The target is the terminase small subunit from Bacteroides, and the binder is a minibinder of 82 residues.

Target sequence: MAKLSVKQENFCNYYLECGNASEAYRRAYSCSNMKDESINRKAVELLNNGNIATRVRELQEEQKKQI
Starting binder sequence: SKKHIKMILDFLIDLRKVASSKDLRKVYKALEKVVKKNAGKSGHEVIALLRAEAKKKAGDSKVIMIVMNATGDVLAEMVDAQ

Predicted structure:
């Protein structure tokens, strides 16, 4: 069930990998001209989207199973 | 510092305004009250109090906790950058 864009899916995976929402946003969205304040805000705003946070939850659970 | 407290409060207000979930908006509103009550503390002291309040208000919701953990982490980075 693909409800997320490619960039949104990449954000979730990067977040699990690095544990940092702003860095995950930078990697997924290529933010060469954005101020840090804007990146910080956008990263958390993305997680406020319930589908994004749910996807992170799903991936966390999937990761636990595959140890 | 007063700069850190204002920065934290403004960030939370902005997030509440764009949150689509009633449950998230309620949590953000509770966090704003904690910031206001603790304006004399350091940025990191306030962030620690915010993490505790978020855990309390999120209850069993792991989705809300994912959002709130990320919020706390970003605030800590913002404080450290000042």
């Amino acid at each position: 069930m693909a409800k997320l864009s490619v960039k949104q899916e990449n954000f979730c995976n990067y977040y699990l990998e690095c544990g940092n929402a702003s860095e995950a946003y930078r990697r997924a969205y290529s933010c060469s001209n954005m101020k840090d304040e804007s990146i910080n805000r956008k990263a958390v705003e993305l997680l406020n989207n319930g589908n994004i946070a749910t996807r992170v939850r799903e991936l966390q659970e999937e990761q636990k199973k595959q140890i | 510092s007063k700069k850190h407290i204002k920065m934290i409060l403004d960030f939370l207000i902005d997030l509440r305004k764009v949150a689509s979930s009633k449950d998230l908006r309620k949590v953000y509103k509770a966090l704003e009250k904690v910031v206001k009550k603790n304006a004399g503390k350091s940025g990191h002291e306030v962030i620690a109090l915010l993490r505790a309040e978020a855990k309390k208000k999120a209850g069993d919701s792991k989705v809300i906790m994912i959002v709130m953990n990320a919020t706390g982490d970003v605030l800590a980075e913002m404080v450290d950058a000042q």

Every structure and every effect on binding described here is a computed inference; none has been observed in an experiment.

The first variant carries two substitutions in the starting design, tyrosine 28 to glutamine and glutamate 77 to tyrosine. Swapping in this pair is predicted to leave a weaker binder of the target. In the parent, Tyr28 on binder helix 2 both hydrogen-bonds to and packs against target Asn48, while Glu77 on binder helix 4 hydrogen-bonds to target Asn20. Gln28 keeps the hydrogen bond but loses the packing. Tyr77 gives up its hydrogen bond and rests on target Asn40 instead. New contacts from binder Leu15 and Ser20 to target Asn48, Asn49 and Gly50 do not make up the difference. Losing the aromatic surface at 28 may contribute, but the two substitutions are not separated. The parent stays as it was.

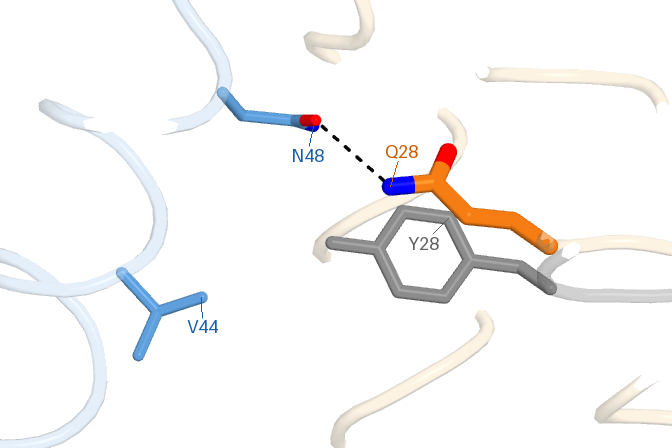
Close-up of tyrosine 28 to glutamine, with the old side chain in gray, the new one in orange and target residues Val44 and Asn48 in blue. Each close-up shows one of several predicted models, with close polar atoms joined by dashes; the description keeps to bonds found in a majority of the models.

The next variant makes one substitution in helix 4, alanine 70 to serine. Our model suggests that it strongly hinders recognition of the target. Ala70 makes only slight contact with target Tyr15, Ala21, Val44 and Leu47, a largely nonpolar group. With Ser70 the model no longer settles on a dependable placement of the binder, so no new contacts can be read. A plausible reason is that a polar hydroxyl is poorly suited to these surroundings. The starting design remains the parent.

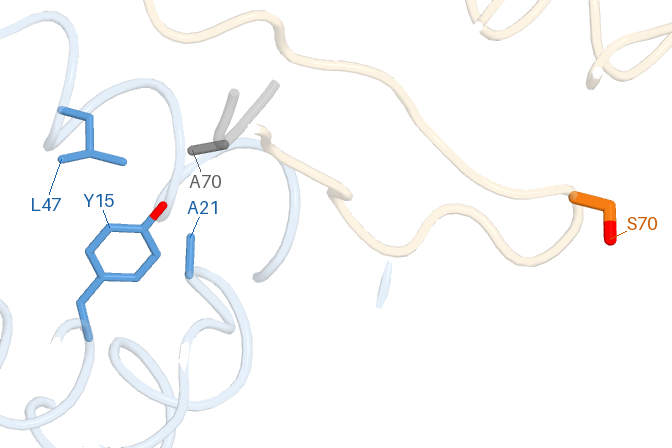
Close-up of alanine 70 to serine, the variant laid onto the earlier design's pose, with target residues Tyr15, Ala21 and Leu47.

On helix 1, the substitution is leucine 15 to glutamine. Its effect on binding is predicted to be favorable. Leu15 packs on target Val44 and does nothing else. Gln15 keeps that packing and adds hydrogen bonds to target Asn48 and to the backbone of target Arg41 and Glu45. Nearby, binder Ser20 gains hydrogen bonds to the target at Asn48 and Gly50, while binder Phe11 loses its contact with target Asn40. The likely advantage is that glutamine can satisfy polar groups here without giving up the nonpolar contact. Gln15 is carried forward, and this variant becomes the parent.

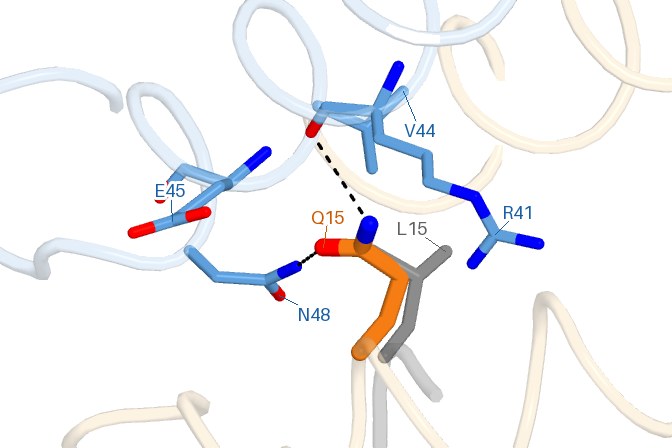
Close-up of leucine 15 to glutamine, with target residues Arg41, Val44, Glu45 and Asn48.

The following variant changes valine 67 to leucine, on helix 4. Swapping in this substitution is predicted to leave the binder a weaker one. Val67 packs on target Leu47. Leu67 keeps that contact and reaches target Asn48 as well, yet neighboring Val63 loses its packing on target Arg57. The larger side chain may crowd its surroundings, so that the contact gained does not pay for the adjustment. The parent with Gln15 is retained.

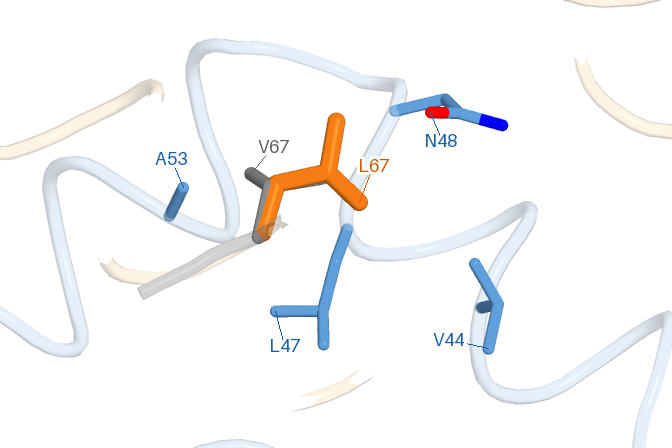
Close-up of valine 67 to leucine, with target residues Val44, Leu47, Asn48 and Ala53.

Position 15 is then tested again, with glutamine 15 to asparagine. Our model suggests that this substitution strongly hinders recognition of the target. Gln15 in the parent packs on target Val44 and hydrogen-bonds to target Asn48 and to the backbone of Arg41 and Glu45. With Asn15 no reliable binding arrangement emerges. Asparagine carries the same amide on a shorter side chain, so insufficient reach is a reasonable inference. Gln15 stays in the parent.

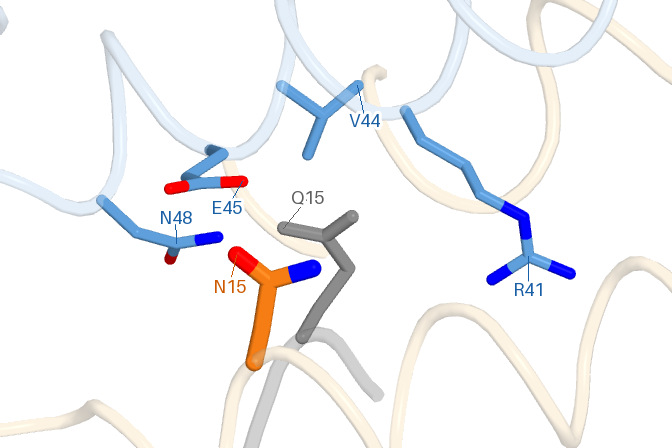
Close-up of glutamine 15 to asparagine, the variant laid onto the earlier design's pose, with target residues Arg41, Val44, Glu45 and Asn48.

Near the end of helix 4, the substitution is methionine 78 to tryptophan. Its effect on binding is predicted to be strongly unfavorable. Met78 packs on target Asn40; Trp78 holds no lasting contact with the target at all. The bulk and rigidity of tryptophan may prevent it from fitting where the flexible methionine does. The parent is unchanged.

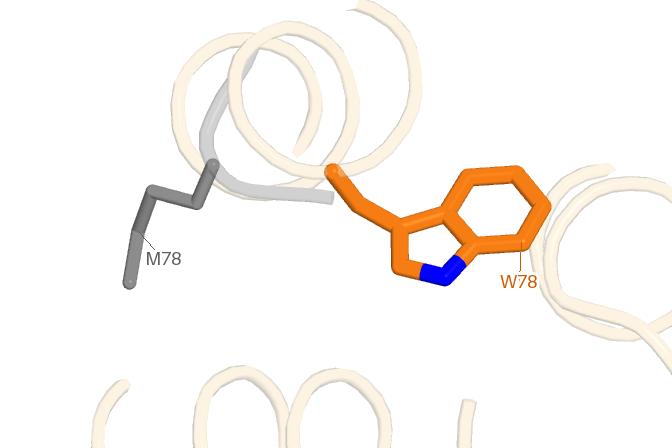
Close-up of methionine 78 to tryptophan, the old binder laid onto the new pose, with no target residue close enough to be drawn.

On helix 2, the next variant has leucine 24 to aspartate. Swapping it in is predicted to leave a far weaker binder of the target. Leu24 packs on target Asn48. Once Asp24 replaces it, the model gives no trustworthy placement, and the fate of that contact is unknown. Aspartate is shorter and charged, so it is a poor replacement for a side chain that contributes nonpolar packing. Leu24 is kept.

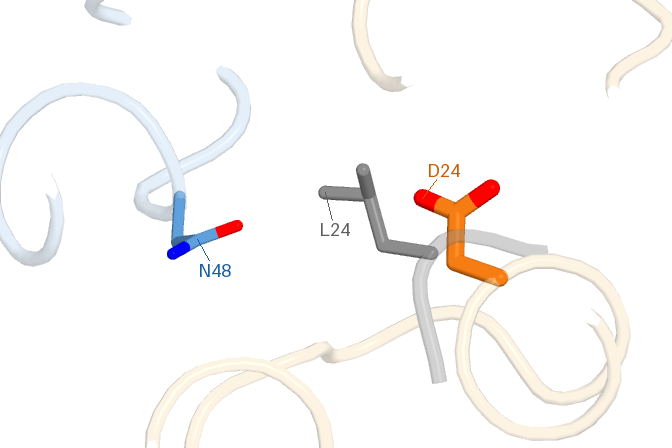
Close-up of leucine 24 to aspartate, the variant laid onto the earlier design's pose, with target residue Asn48.

The substitution valine 63 to isoleucine, on helix 4, adds a single carbon. Our model suggests that it strongly hinders recognition of the target. Val63 in the parent packs on target Ala53 and Arg57. With Ile63 the predicted complex becomes too uncertain to interpret. The space beside the target helix may be too tight for even this small increase in size, though the contacts alone cannot confirm it. Val63 remains.

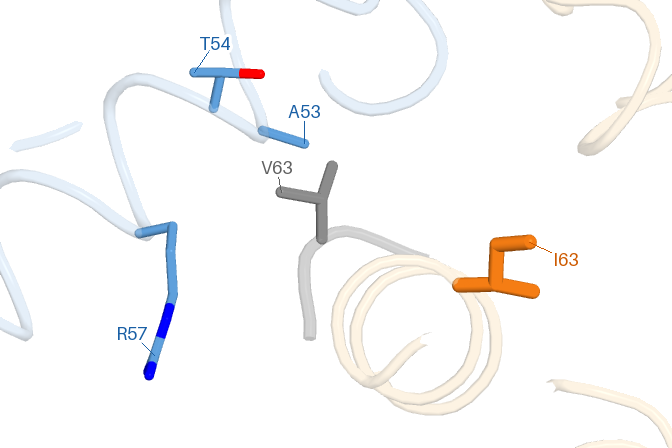
Close-up of valine 63 to isoleucine, the variant laid onto the earlier design's pose, with target residues Ala53, Thr54 and Arg57.

In the loop after helix 1, the variant has serine 20 to valine. Its effect on binding is predicted to be roughly null. Ser20 hydrogen-bonds to target Asn48 through its own backbone, and its side chain hydrogen-bonds to the backbone of target Asn48 and Gly50. Val20 makes only slight contact with target Asn48 and Asn49. The loss of several hydrogen bonds would ordinarily suggest a penalty, so the contacts do not explain the result; perhaps these bonds contribute little overall. Ser20 is retained, as the change offers no gain.

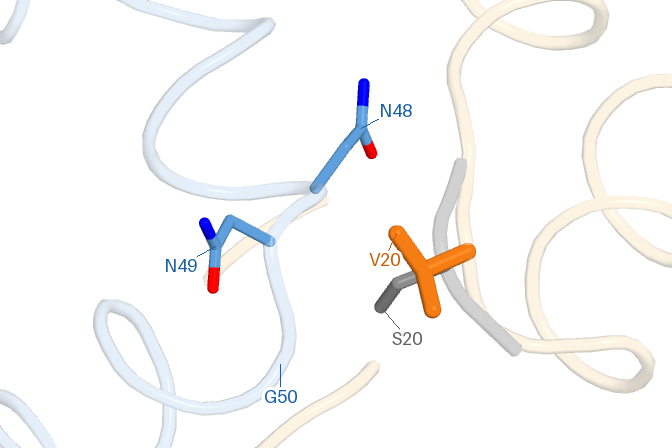
Close-up of serine 20 to valine, with target residues Asn48, Asn49 and Gly50.

A double variant combines alanine 19 to histidine, in the same loop, with valine 67 to phenylalanine, on helix 4. Swapping in both is predicted to leave a far weaker binder of the target. In the parent, Ala19 packs on target Asn48 and Val67 on target Leu47. Neither His19 nor Phe67 can be assigned contacts, because the model finds no convincing pose. Both replacements are much larger than the originals, and crowding is a plausible cause, but the result cannot be assigned to either one. The parent does not change.

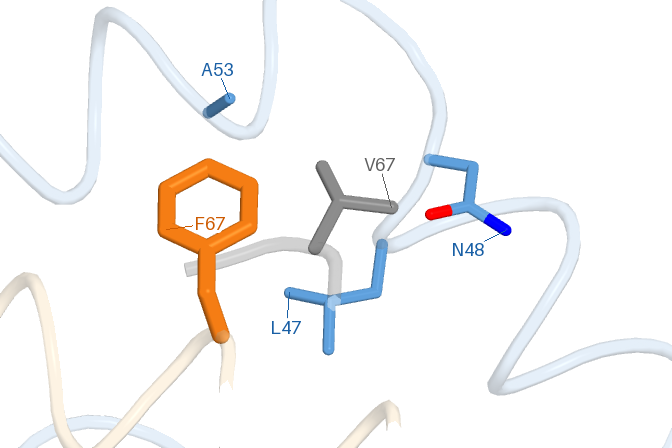
Close-up of valine 67 to phenylalanine, with target residues Leu47, Asn48 and Ala53.

Also on helix 4, the next substitution is isoleucine 66 to tyrosine. Our model suggests that it strongly hinders recognition of the target. Ile66 packs on target Val56 and Arg57. Tyr66 still packs on Arg57 and gains a hydrogen bond to target Gln60, but it loses Val56, and neighboring Val63 loses Arg57. The new hydrogen bond evidently does not compensate in the model, perhaps because the larger, more polar side chain disturbs the nonpolar packing. Ile66 stays.

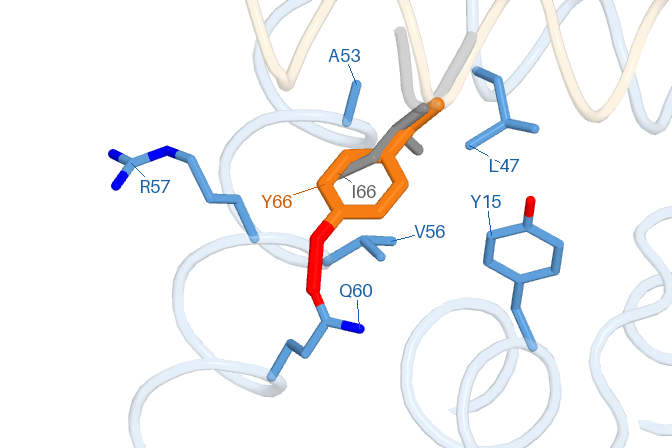
Close-up of isoleucine 66 to tyrosine, with target residues Tyr15, Leu47, Ala53, Val56, Arg57 and Gln60.

Another double variant pairs glutamine 15 to glutamate, on helix 1, with leucine 24 to isoleucine, on helix 2. Its effect on binding is predicted to be strongly unfavorable. The binder adopts a different pose, in which neither Glu15 nor Ile24 keeps a stable contact with the target. The hydrogen bonds and packing of Gln15 are gone, as is the packing of Leu24 on target Asn48. A negative charge at 15 would sit poorly near target Glu45, which may help to displace the binder, but the share of each substitution is unknown. Gln15 and Leu24 are both kept.

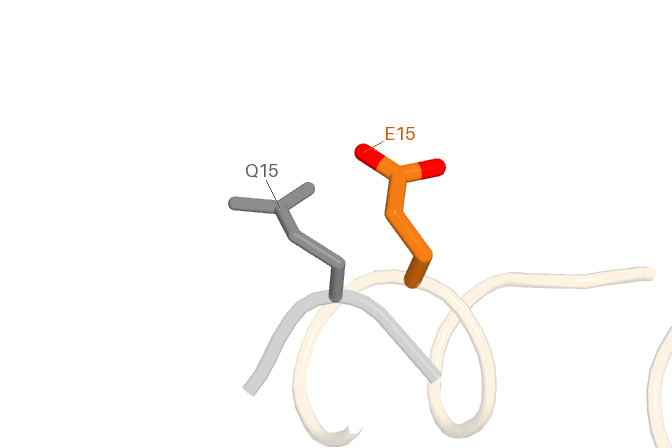
Close-up of glutamine 15 to glutamate, the old binder laid onto the new pose, with no target residue close enough to be drawn.

At the start of helix 4, the substitution is lysine 62 to proline. Swapping it in is predicted to leave a stronger binder of the target. Lys62 packs on target Arg57 but brings its positive charge close to that of Arg57, and also to that of the binder's own Lys64. Pro62 preserves the packing without the charge, and binder Val67 gains a contact with target Asn48. Relief of like-charge repulsion is the simplest inference. Pro62 joins Gln15 in the new parent.

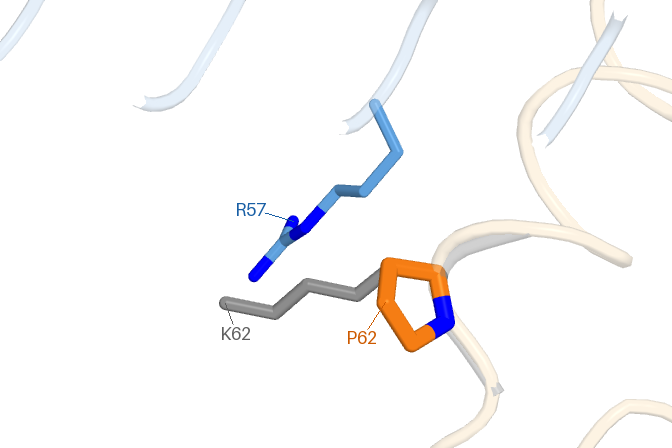
Close-up of lysine 62 to proline, with target residue Arg57.

Position 67 is revisited with valine 67 to isoleucine. Our model suggests that this substitution hinders recognition of the target. Val67 now packs on target Leu47 and Asn48; Ile67 keeps both and adds target Ala53, while binder Ala19 loses its packing on Asn48. As with leucine at this position, more contact accompanies a weaker prediction, which is consistent with limited room for a larger side chain. The parent keeps Val67.

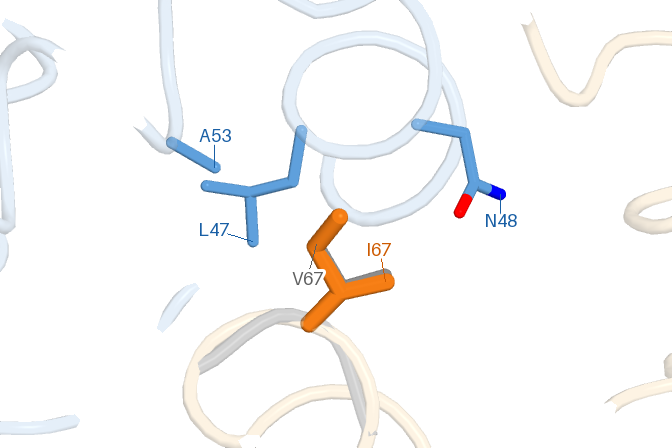
Close-up of valine 67 to isoleucine, with target residues Leu47, Asn48 and Ala53.

Further along helix 4, the variant has valine 74 to alanine. Its effect on binding is predicted to be approximately null. Val74 packs on target Asn40 and Val44, whereas the smaller Ala74 only grazes them. Binder Met78 gains packing on target Glu37, and binder Val67 loses its contact with target Asn48. The gain at Met78 may offset part of the loss. With no clear advantage, the substitution is not carried forward.

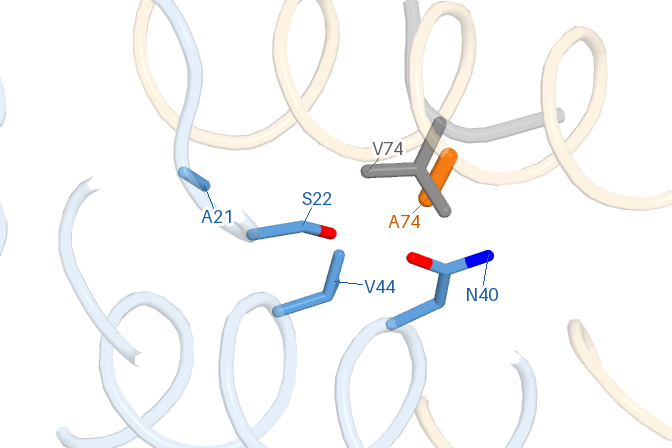
Close-up of valine 74 to alanine, with target residues Ala21, Ser22, Asn40 and Val44.

Two helix 4 positions change together in the next variant, valine 67 to proline and valine 74 to isoleucine. Swapping in the pair is predicted to leave a stronger binder of the target. Pro67 packs on target Leu47 and Asn48, and Ile74 on target Asn40 and Val44, just as the two valines do. The differences lie elsewhere: binder Phe11 gains target Asn40, Val63 gains Gly50 and Ile66 gains Ala53. In exchange, Gln15 loses its hydrogen bond to the backbone of Glu45, Ala19 loses its packing on Asn48, and Ser20 loses its backbone hydrogen bond with Asn48. A small shift toward nonpolar packing may account for the gain, but neither substitution can be credited alone. Both enter the new parent, beside Gln15 and Pro62.

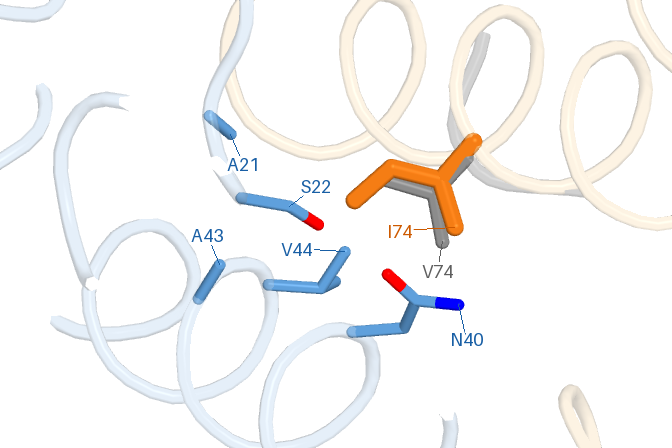
Close-up of valine 74 to isoleucine, with target residues Ala21, Ser22, Asn40, Ala43 and Val44.

On helix 2, the substitution is tyrosine 28 to aspartate. Our model suggests that it strongly hinders recognition of the target. Tyr28 hydrogen-bonds to target Asn48 and packs against it. With Asp28 the model offers no pose firm enough to show what replaces those contacts. Aspartate lacks the aromatic surface and introduces a charge, either of which could be responsible. Tyr28 stays, and so does the parent.

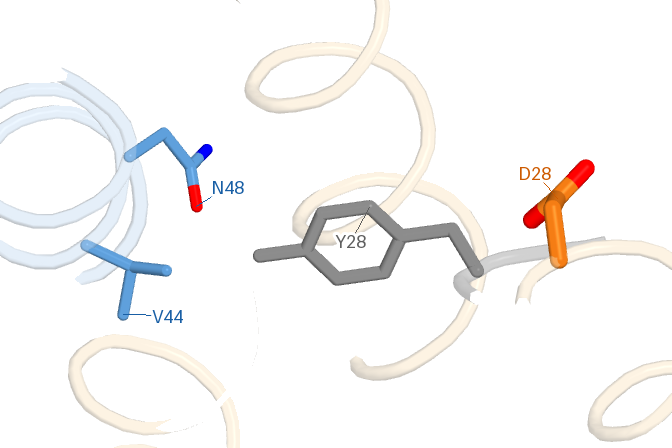
Close-up of tyrosine 28 to aspartate, the variant laid onto the earlier design's pose, with target residues Val44 and Asn48.

The best design overall therefore carries Gln15, Pro62, Pro67 and Ile74. It is predicted to bind far better than the starting design, and its modelled interface is confident.

Final binder sequence: SKKHIKMILDFLIDQRKVASSKDLRKVYKALEKVVKKNAGKSGHEVIALLRAEAKKKAGDSPVIMIPMNATGDILAEMVDAQ

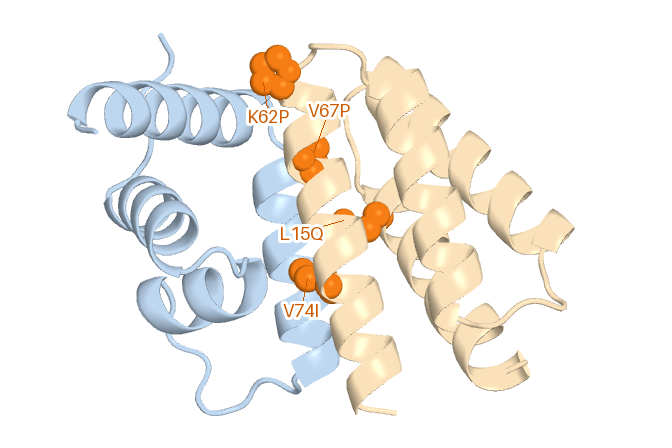
The whole final complex, with the target in pale blue, the binder in pale orange and the side chains that differ from the start as orange spheres.

The predictions favor a binder that lays helices 1, 2 and 4 against the target's helical surface from Asn40 to Arg57, with nonpolar side chains of carefully limited size and a few well-placed polar groups.

On helix 1, position 15 favors glutamine, which packs on target Val44 while hydrogen-bonding to its polar neighbors. Leucine is serviceable but weaker, and asparagine is strongly disfavored. Glutamate also looks unpromising, although it was tried only alongside a change at 24. Phe11, Asp14 and Val18 were never varied; in the final model they pack on the target, and Asp14 forms a salt bridge with target Arg41.

On helix 2, target Asn48 favors leucine at 24 and tyrosine at 28. Aspartate is strongly disfavored at both. Isoleucine at 24 and glutamine at 28 appear only in weaker double variants, so their individual effects remain open.

On helix 4, position 62 favors an uncharged side chain beside target Arg57, and proline serves well. Valine at 63 and isoleucine at 66 are best left alone, since the larger replacements tried there are strongly disfavored. Position 67 favors a compact side chain: leucine and isoleucine weaken the prediction even as they add contacts, and phenylalanine fares badly in a double variant. Proline is accepted there, in company with isoleucine at 74. Position 74 is tolerant, with alanine about equal to valine. Alanine at 70 should stay small and nonpolar, and methionine at 78 should not become tryptophan.

The main things to avoid are negative charge at 24 and 28, positive charge beside Arg57, and added bulk along helix 4 where the fit is already close. Extra contacts are not a reliable guide by themselves: several substitutions that gain them are still predicted to bind less well.